Biochemist: The target is a DUF1214 domain-containing protein from Pseudomonadota, with the sequence MLVARGLEASGVRNGPWNTNTAIGSDAADPWTRAAVAVGGLLALSSREALYWTAFVDSAGERLTSGCRYEIRGRDPGARWWSLTAYGADHFLIANPARRYSWTAASVAREPDGGFVIAAGGAPDARNPLPVGEPTARAPFSLTLRLYEPSRETLADPARAGLPTIERGACQ

The starting minibinder is MTPLEELIAEKSNATDEIDKRFMKRAIEVYELIKEAKKEAPGEAIEIQKLFNNLEDIIQYHFDIRAQ

Predicted complex (target, then binder):
Amino acid sequence: MLVARGLEASGVRNGPWNTNTAIGSDAADPWTRAAVAVGGLLALSSREALYWTAFVDSAGERLTSGCRYEIRGRDPGARWWSLTAYGADHFLIANPARRYSWTAASVAREPDGGFVIAAGGAPDARNPLPVGEPTARAPFSLTLRLYEPSRETLADPARAGLPTIERGACQ
Amino acid sequence: MTPLEELIAEKSNATDEIDKRFMKRAIEVYELIKEAKKEAPGEAIEIQKLFNNLEDIIQYHFDIRAQ
């Protein structure tokens, strides 16, 4: 069964997004065994996934709960995708709405088929994604997971049409 | 309960045979990650990423199946 694959260990950059997942072959330790098992579960659903992480916005500035962001895109060359916010500790960010992610299936679409996710936006914003309290000014990251990426995306991930992350107002 | 634990609990009520078989394997994987967490405490960040990935794979499975 195939394990989820990133590109080589040096990673690939696409705007603010980075993939640095290399498939490890060191099978001796428990982490590797668990990682292989997670990848094998993908074989029941699909053969491949491509994961992207952003720690910065499209201008290269660090993501912080002190600012609002518009995450704007179209479908990123995969059958299914999810966008999830994580704290600096890599845990989901607790929030009263229990909103942790948006997916290809759940996101409200613009008339042209694209989307805008409002990270740090008000609860009544379109596709709001809580990222922590503004006064905490806490760093956060975004993980974009692509499942069943297109052949084109796998061949040239640096040029895949990934969402932009544009910073708005800050406190 | 963590969001992953809640998702597992929710999806374990599946009645379709394919979904039941998927969840049986997903729970086995969840237990393997917990085992790795106990055996490799110096890999805490990487272990948490595996939990996060498992959560998303479960969500993906059921979203695709609902189409």
């Amino acid at each position: 069964m195939l394990v989820a694959r990133g590109l080589e260990a040096s990673g690939v950059r696409n705007g603010p997004w980075n993939t640095n997942t290399a498939i490890g072959s060191d099978a001796a330790d428990p982490w590797t065994r668990a990682a292989v098992a997670v990848g094998g579960l993908l074989a029941l659903s699909s053969r491949e996934a491509l994961y992207w992480t952003a720690f910065v916005d499209s201008a290269g500035e660090r993501l912080t709960s002190g600012c609002r962001y518009e995450i704007r895109g179209r479908d990123p060359g995969a059958r299914w995708w999810s966008l999830t916010a994580y704290g600096a500790d890599h845990f989901l960010i607790a929030n009263p709405a229990r909103r942790y992610s948006w997916t290809a299936a759940s996101v409200a679409r613009e008339p042209d088929g694209g989307f805008v996710i409002a990270a740090g936006g008000a609860p009544d914003a379109r596709n709001p994604l809580p990222v922590g309290e503004p006064t905490a000014r806490a760093p956060f990251s975004l993980t974009l997971r692509l499942y069943e990426p297109s052949r084109e995306t796998l061949a040239d991930p640096a040029r895949a049409g990934l969402p932009t992350i544009e910073r708005g107002a800050c406190q | 309960m963590t969001p992953l634990e809640e998702l597992i609990a929710e999806k374990s009520n599946a009645t379709d045979e394919i979904d039941k078989r998927f969840m049986k394997r997903a729970i086995e994987v969840y237990e393997l990650i917990k085992e790795a967490k106990k055996e490799a405490p110096g890999e805490a960040i990487e272990i948490q990423k595996l939990f996060n990935n498992l959560e998303d794979i479960i969500q993906y499975h059921f979203d695709i199946r609902a189409q």

Structural biologist: All structures and binding outcomes here are computational predictions, not measurements.

Biochemist: The first round changes the binder's isoleucine 27 to lysine. What happens?

Structural biologist: It ranks lower. Ile27, in helix 2, has no stable contact with the target, yet with lysine the model cannot place the binder reliably. Perhaps a charge there disturbs the binder's own packing.

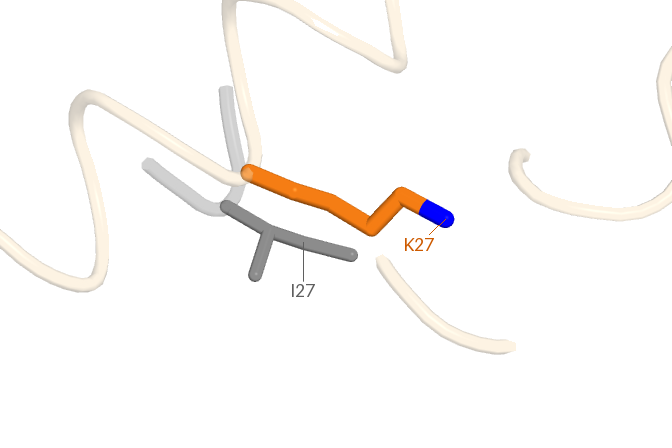
Isoleucine 27 to lysine, with no target residue near enough to draw; close-ups show old side chains in gray, new ones in orange and target residues in blue. These views use one predicted model apiece and draw its polar contacts as dashes; the text follows the consensus of the predictions, so the two can differ.

Biochemist: So the starting design remains our reference, the best so far. What about asparagine 52 to glutamate?

Structural biologist: That is predicted to be damaging. In helix 3, Asn52 rests against the target's Tyr86 and hydrogen-bonds to its His90 backbone. The variant's pose is uncertain, but glutamate is longer and cannot donate a hydrogen bond, so it may not suit that spot.

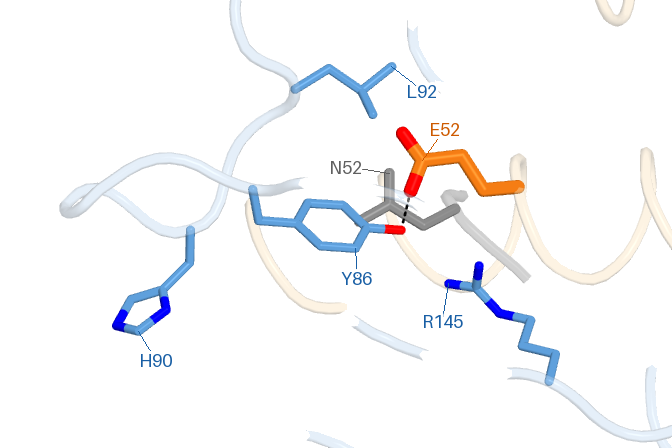
Asparagine 52 to glutamate, with target Tyr86, His90, Leu92 and Arg145.

Biochemist: And leucine 50 to phenylalanine?

Structural biologist: The swap is predicted to be tolerated, without displacing the reference. Both helix 3 side chains touch target Ala34 and Ala35, but the ring trades Val38 for Trp31. Binder Glu39 gains a salt bridge to Arg33 and Glu43 meets Trp31, while Ile33 loses Val38. The gains and losses seem to cancel.

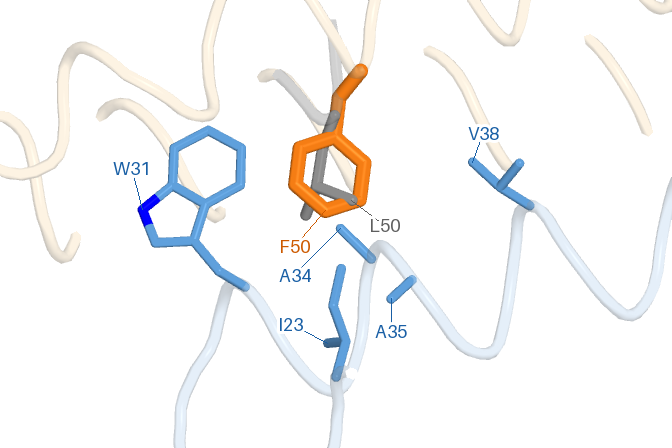
Leucine 50 to phenylalanine, with target Ile23, Trp31, Ala34, Ala35 and Val38.

Biochemist: How does tyrosine 60 to leucine fare?

Structural biologist: It is less likely to bind, by the model. Tyr60, in helix 3, lies against target Trp80 and Tyr147 and hydrogen-bonds to Glu148. Leucine yields no dependable pose, plausibly because it offers neither the aromatic face nor the hydroxyl.

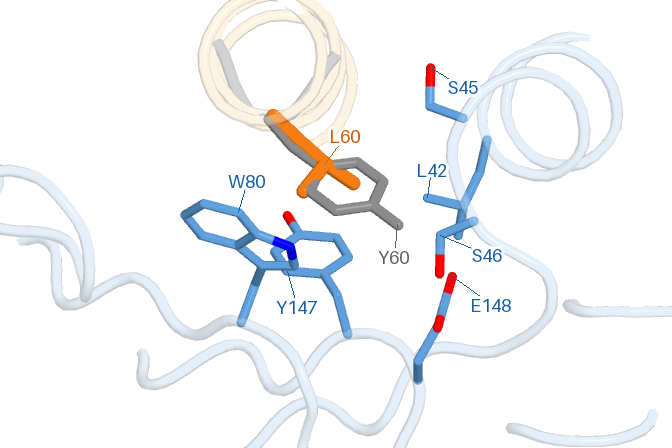
Tyrosine 60 to leucine, with target Leu42, Ser45, Ser46, Trp80, Tyr147 and Glu148.

Biochemist: And tyrosine 60 to proline?

Structural biologist: That ranks far lower, again without a trustworthy pose. Proline also lacks the aromatic ring and hydroxyl, and having no backbone amide hydrogen, it probably distorts the helix too.

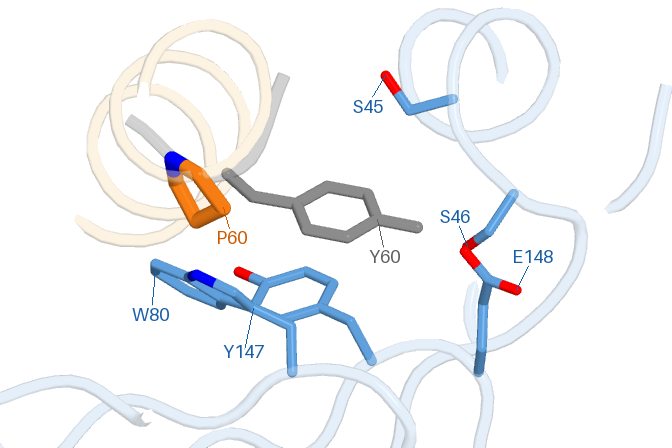
Tyrosine 60 to proline, laid onto the earlier design's pose, with target Ser45, Ser46, Trp80, Tyr147 and Glu148.

Biochemist: Over in helix 1, what does glutamate 6 to alanine do?

Structural biologist: The prediction is that it is damaging. Glu6 forms a salt bridge with Arg98 in a target loop. Alanine cannot supply that charge, which may be why the binder's placement becomes uncertain.

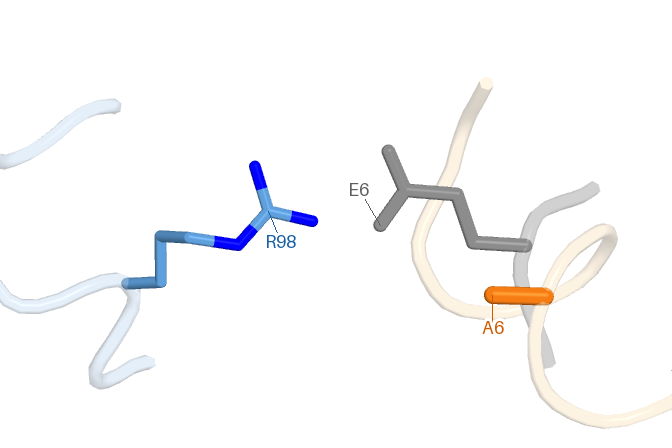
Glutamate 6 to alanine, with target Arg98.

Biochemist: Next is aspartate 56 to glutamate.

Structural biologist: It ranks lower. From helix 3, Asp56 forms a salt bridge with target Arg145, hydrogen-bonds to Ser82 and Tyr147, and touches Trp80. Glutamate keeps the charge but gives no reliable pose, suggesting that an extra methylene pushes the carboxylate out of position.

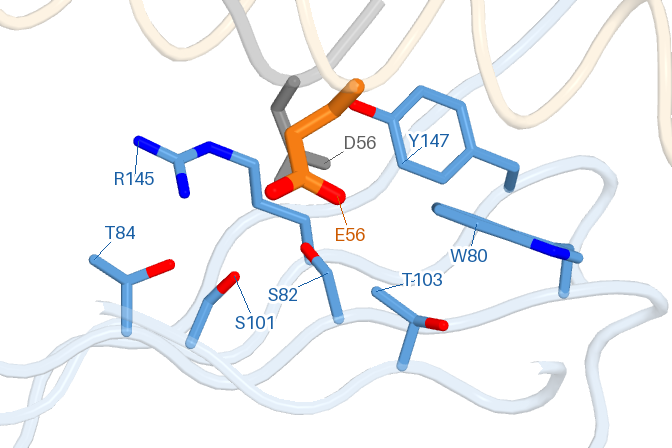
Aspartate 56 to glutamate, with target Trp80, Ser82, Thr84, Ser101, Thr103, Arg145 and Tyr147.

Biochemist: What about aspartate 63 to phenylalanine?

Structural biologist: By the model, that variant is less likely to bind. Asp63, late in helix 3, both touches and hydrogen-bonds to target Trp80. Phenylalanine leaves the pose unresolved; presumably its bulk is no substitute for that polar link.

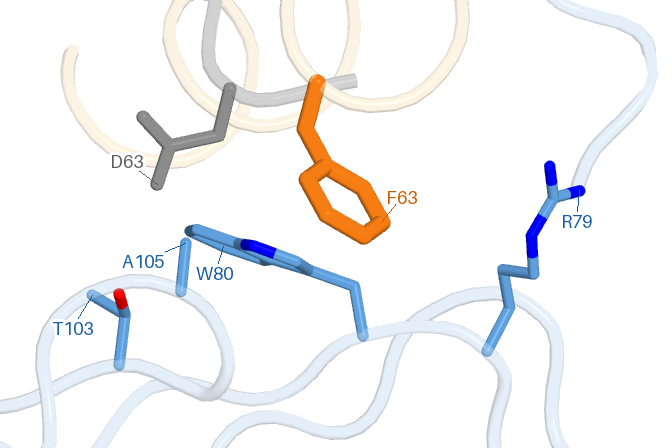
Aspartate 63 to phenylalanine, with target Arg79, Trp80, Thr103 and Ala105.

Biochemist: And glutamate 46 to aspartate?

Structural biologist: The ranking is essentially unchanged, so the reference stays. Either acid, early in helix 3, leans on target Trp31, and binder Leu50 now touches that ring too. Length seems less important here than at position 56.

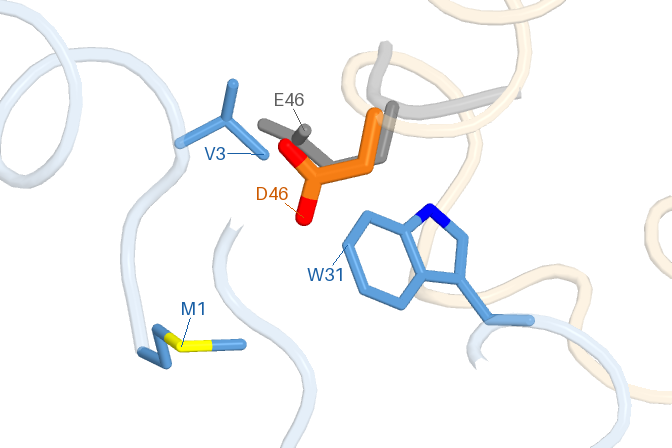
Glutamate 46 to aspartate, with target Met1, Val3 and Trp31.

Biochemist: What comes of isoleucine 33 to leucine?

Structural biologist: It is predicted to be advantageous and becomes the new reference. Ile33, in helix 2, touches target Val38; leucine keeps that and reaches Ala34, while binder Glu43 picks up Trp31. Branching farther from the backbone probably fits this nonpolar helical face better.

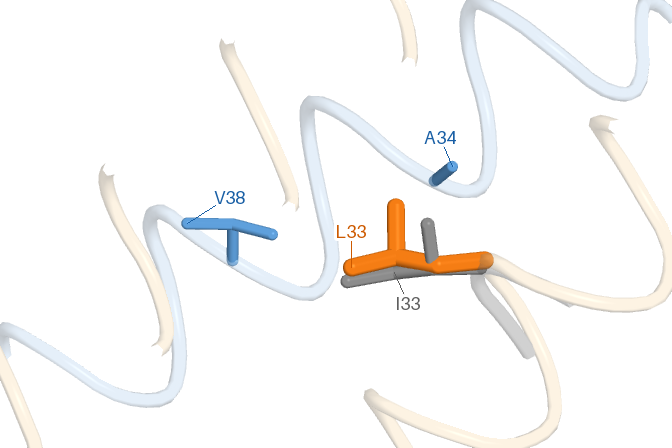
Isoleucine 33 to leucine, with target Ala34 and Val38.

Biochemist: With Leu33 in place, how about glutamate 6 to asparagine?

Structural biologist: That is far less likely to bind, by the model. The salt bridge to target Arg98 disappears, and Asn6 finds no lasting partner. Binder Gln48 also loses His90, although Asp56 gains contact with Trp80. As with alanine, the missing charge is the likely cause.

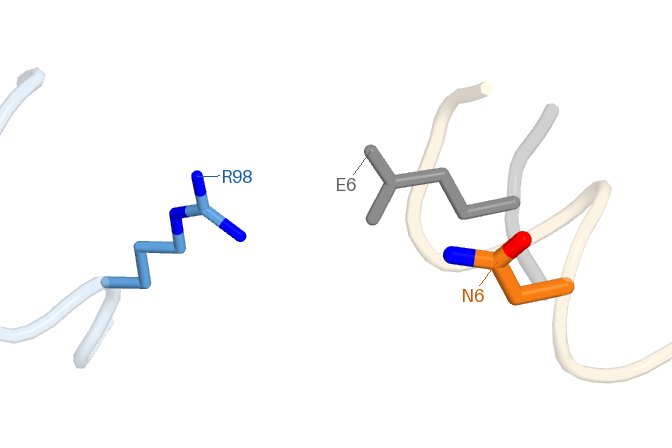
Glutamate 6 to asparagine, with target Arg98.

Biochemist: And isoleucine 45 to asparagine?

Structural biologist: It ranks below the reference. Both residues, at the start of helix 3, touch target His90, so the contacts don't explain the drop. A nonpolar side chain may simply cover that ring better.

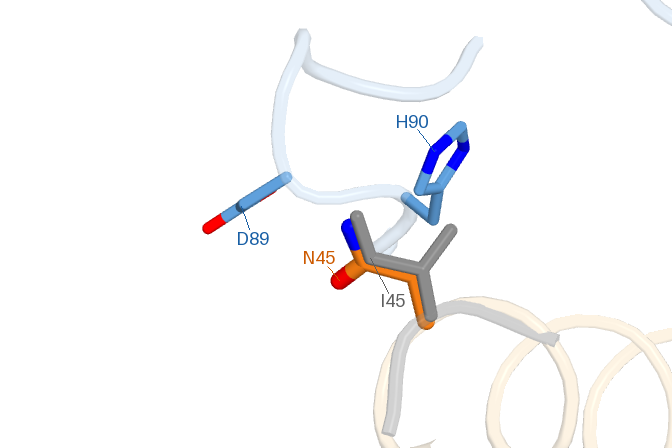
Isoleucine 45 to asparagine, with target Asp89 and His90.

Biochemist: What does the model make of glutamate 6 to glutamine?

Structural biologist: It predicts a damaging swap. Glutamine has nearly the same shape but only grazes target Arg98, where glutamate makes a salt bridge. That points to the charge itself.

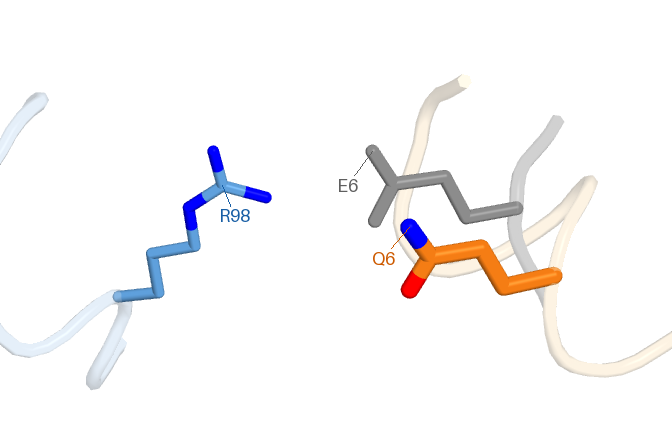
Glutamate 6 to glutamine, with target Arg98.

Biochemist: Then asparagine 13 to lysine?

Structural biologist: This design is more likely to bind, by the model, and takes over as the reference. Neither residue, in helix 1, keeps contact with the target, so the interface offers no explanation. Lysine's greater preference for helices might help the binder's fold.

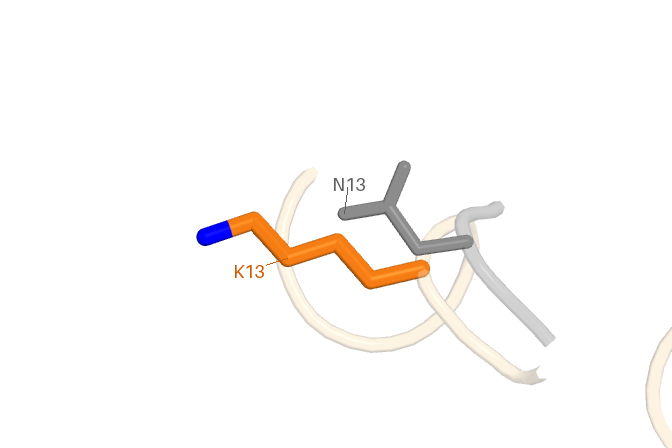
Asparagine 13 to lysine, with no target residue near enough to draw.

Biochemist: Carrying Lys13 and Leu33, what happens with glutamate 43 to aspartate?

Structural biologist: It ranks far lower. Glu43, in the loop before helix 3, has no persistent target contact in this reference, and aspartate just brushes Trp31. Farther off, binder Tyr60 loses its packing against target Ser45 and Ser46. An altered loop might shift the helix, but the local contacts don't account for so large a drop.

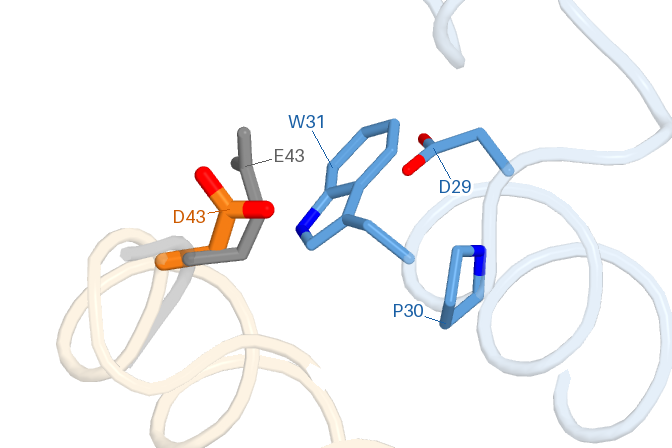
Glutamate 43 to aspartate, with target Asp29, Pro30 and Trp31.

Biochemist: And glutamate 6 to threonine?

Structural biologist: That is predicted to be severely damaging, and the model settles on no clear pose. Threonine is short and neutral, so like the other replacements here it cannot form the salt bridge to target Arg98.

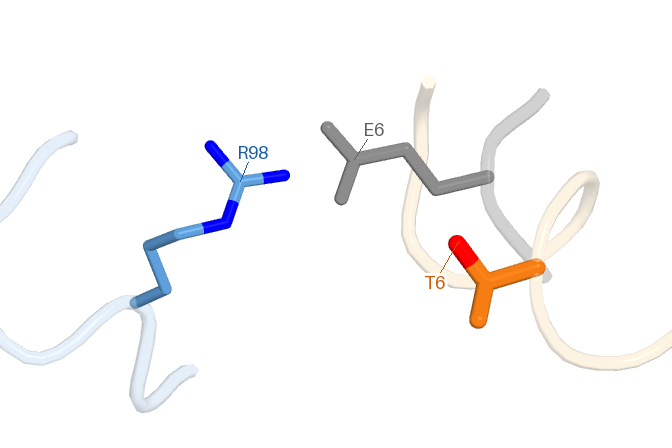
Glutamate 6 to threonine, with target Arg98.

Biochemist: How does tyrosine 60 to arginine compare?

Structural biologist: By the model, it is much less likely to bind. Arginine forms a salt bridge with target Glu148, hydrogen-bonds to the Ser45 backbone and still touches Tyr147, but gives up tyrosine's packing on Leu42, Ser46 and Trp80. Binder Ala26, Ile57 and Gln59 also lose Leu41, Tyr147 and Trp80, respectively. Taken with leucine and proline, this suggests the site needs the aromatic ring.

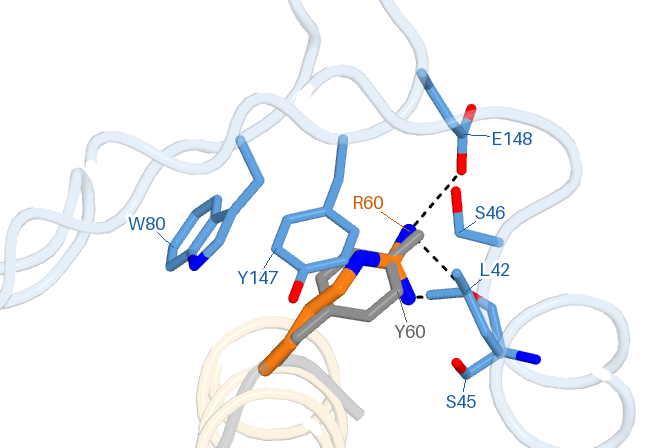
Tyrosine 60 to arginine, with target Leu42, Ser45, Ser46, Trp80, Tyr147 and Glu148.

Biochemist: What about glutamate 55 to tyrosine?

Structural biologist: It ranks far higher and becomes the reference. Glu55, in helix 3, hardly reaches target Leu92, whereas tyrosine settles against it. Binder Gln59 gains a hydrogen bond to Ser101 and Val29 meets Leu41, though Ala26 loses Leu41 and Asp56 loses its hydrogen bond and packing with Tyr147. Covering a nonpolar leucine with a ring instead of an acid probably outweighs those losses.

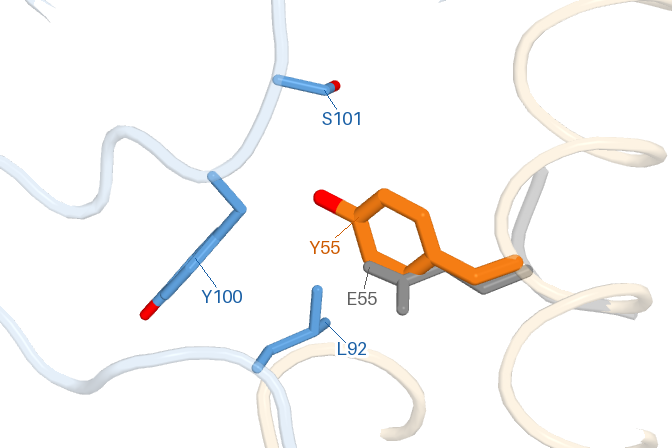
Glutamate 55 to tyrosine, with target Leu92, Tyr100 and Ser101.

Biochemist: With Tyr55 kept, what does leucine 54 to phenylalanine do?

Structural biologist: The swap is predicted to be damaging. Leu54, in helix 3, only skims target Leu41, and phenylalanine makes fuller contact, so the contacts don't explain it. The ring may crowd the binder's own helices.

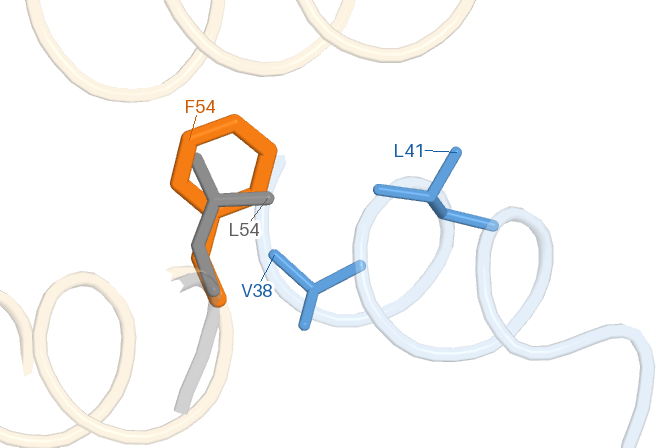
Leucine 54 to phenylalanine, with target Val38 and Leu41.

Biochemist: Which design is best overall?

Structural biologist: The one carrying Lys13, Leu33 and Tyr55. It ranks far above the start, with a confidently predicted interface, and its sequence is MTPLEELIAEKSKATDEIDKRFMKRAIEVYELLKEAKKEAPGEAIEIQKLFNNLYDIIQYHFDIRAQ

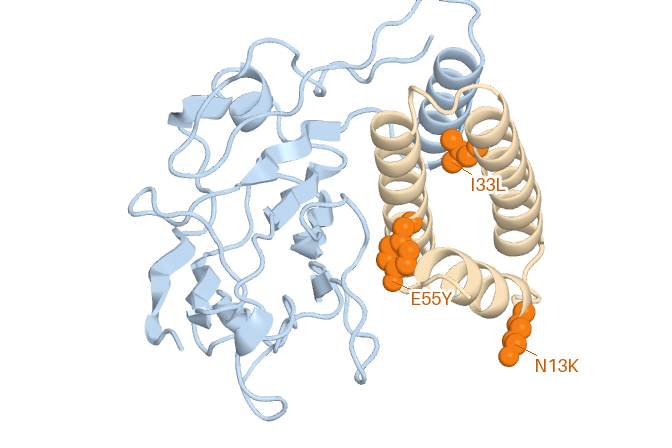
The whole final complex, with the target pale blue, the binder pale orange and side chains that differ from the start as orange spheres.

Biochemist: So what does this target want from a binder?

Structural biologist: The predictions favor nonpolar side chains along the target helix bearing Ala34, Val38 and Leu41, supplied by binder Phe22, Val29, Leu33, Leu50 and Ile57. They also favor isoleucine at 45 against target His90, and tyrosines at 55 against Leu92 and at 60 against Trp80, Tyr147 and Glu148.

The preferred polar partners are specific: binder Glu6 for target Arg98, the short Asp56 for Arg145 and Ser82, Asn52 for the His90 backbone and Asp63 for Trp80. Positions 46 and 50 allow some latitude, and away from the interface, lysine is favored at 13.

By the model, a design should avoid neutralizing Glu6, lengthening Asp56, shortening Glu43, removing the Tyr60 ring, or putting lysine at 27 or glutamate at 52. Added bulk needs the right site, since a ring is predicted to help at 55 but to hurt at 54 and 63.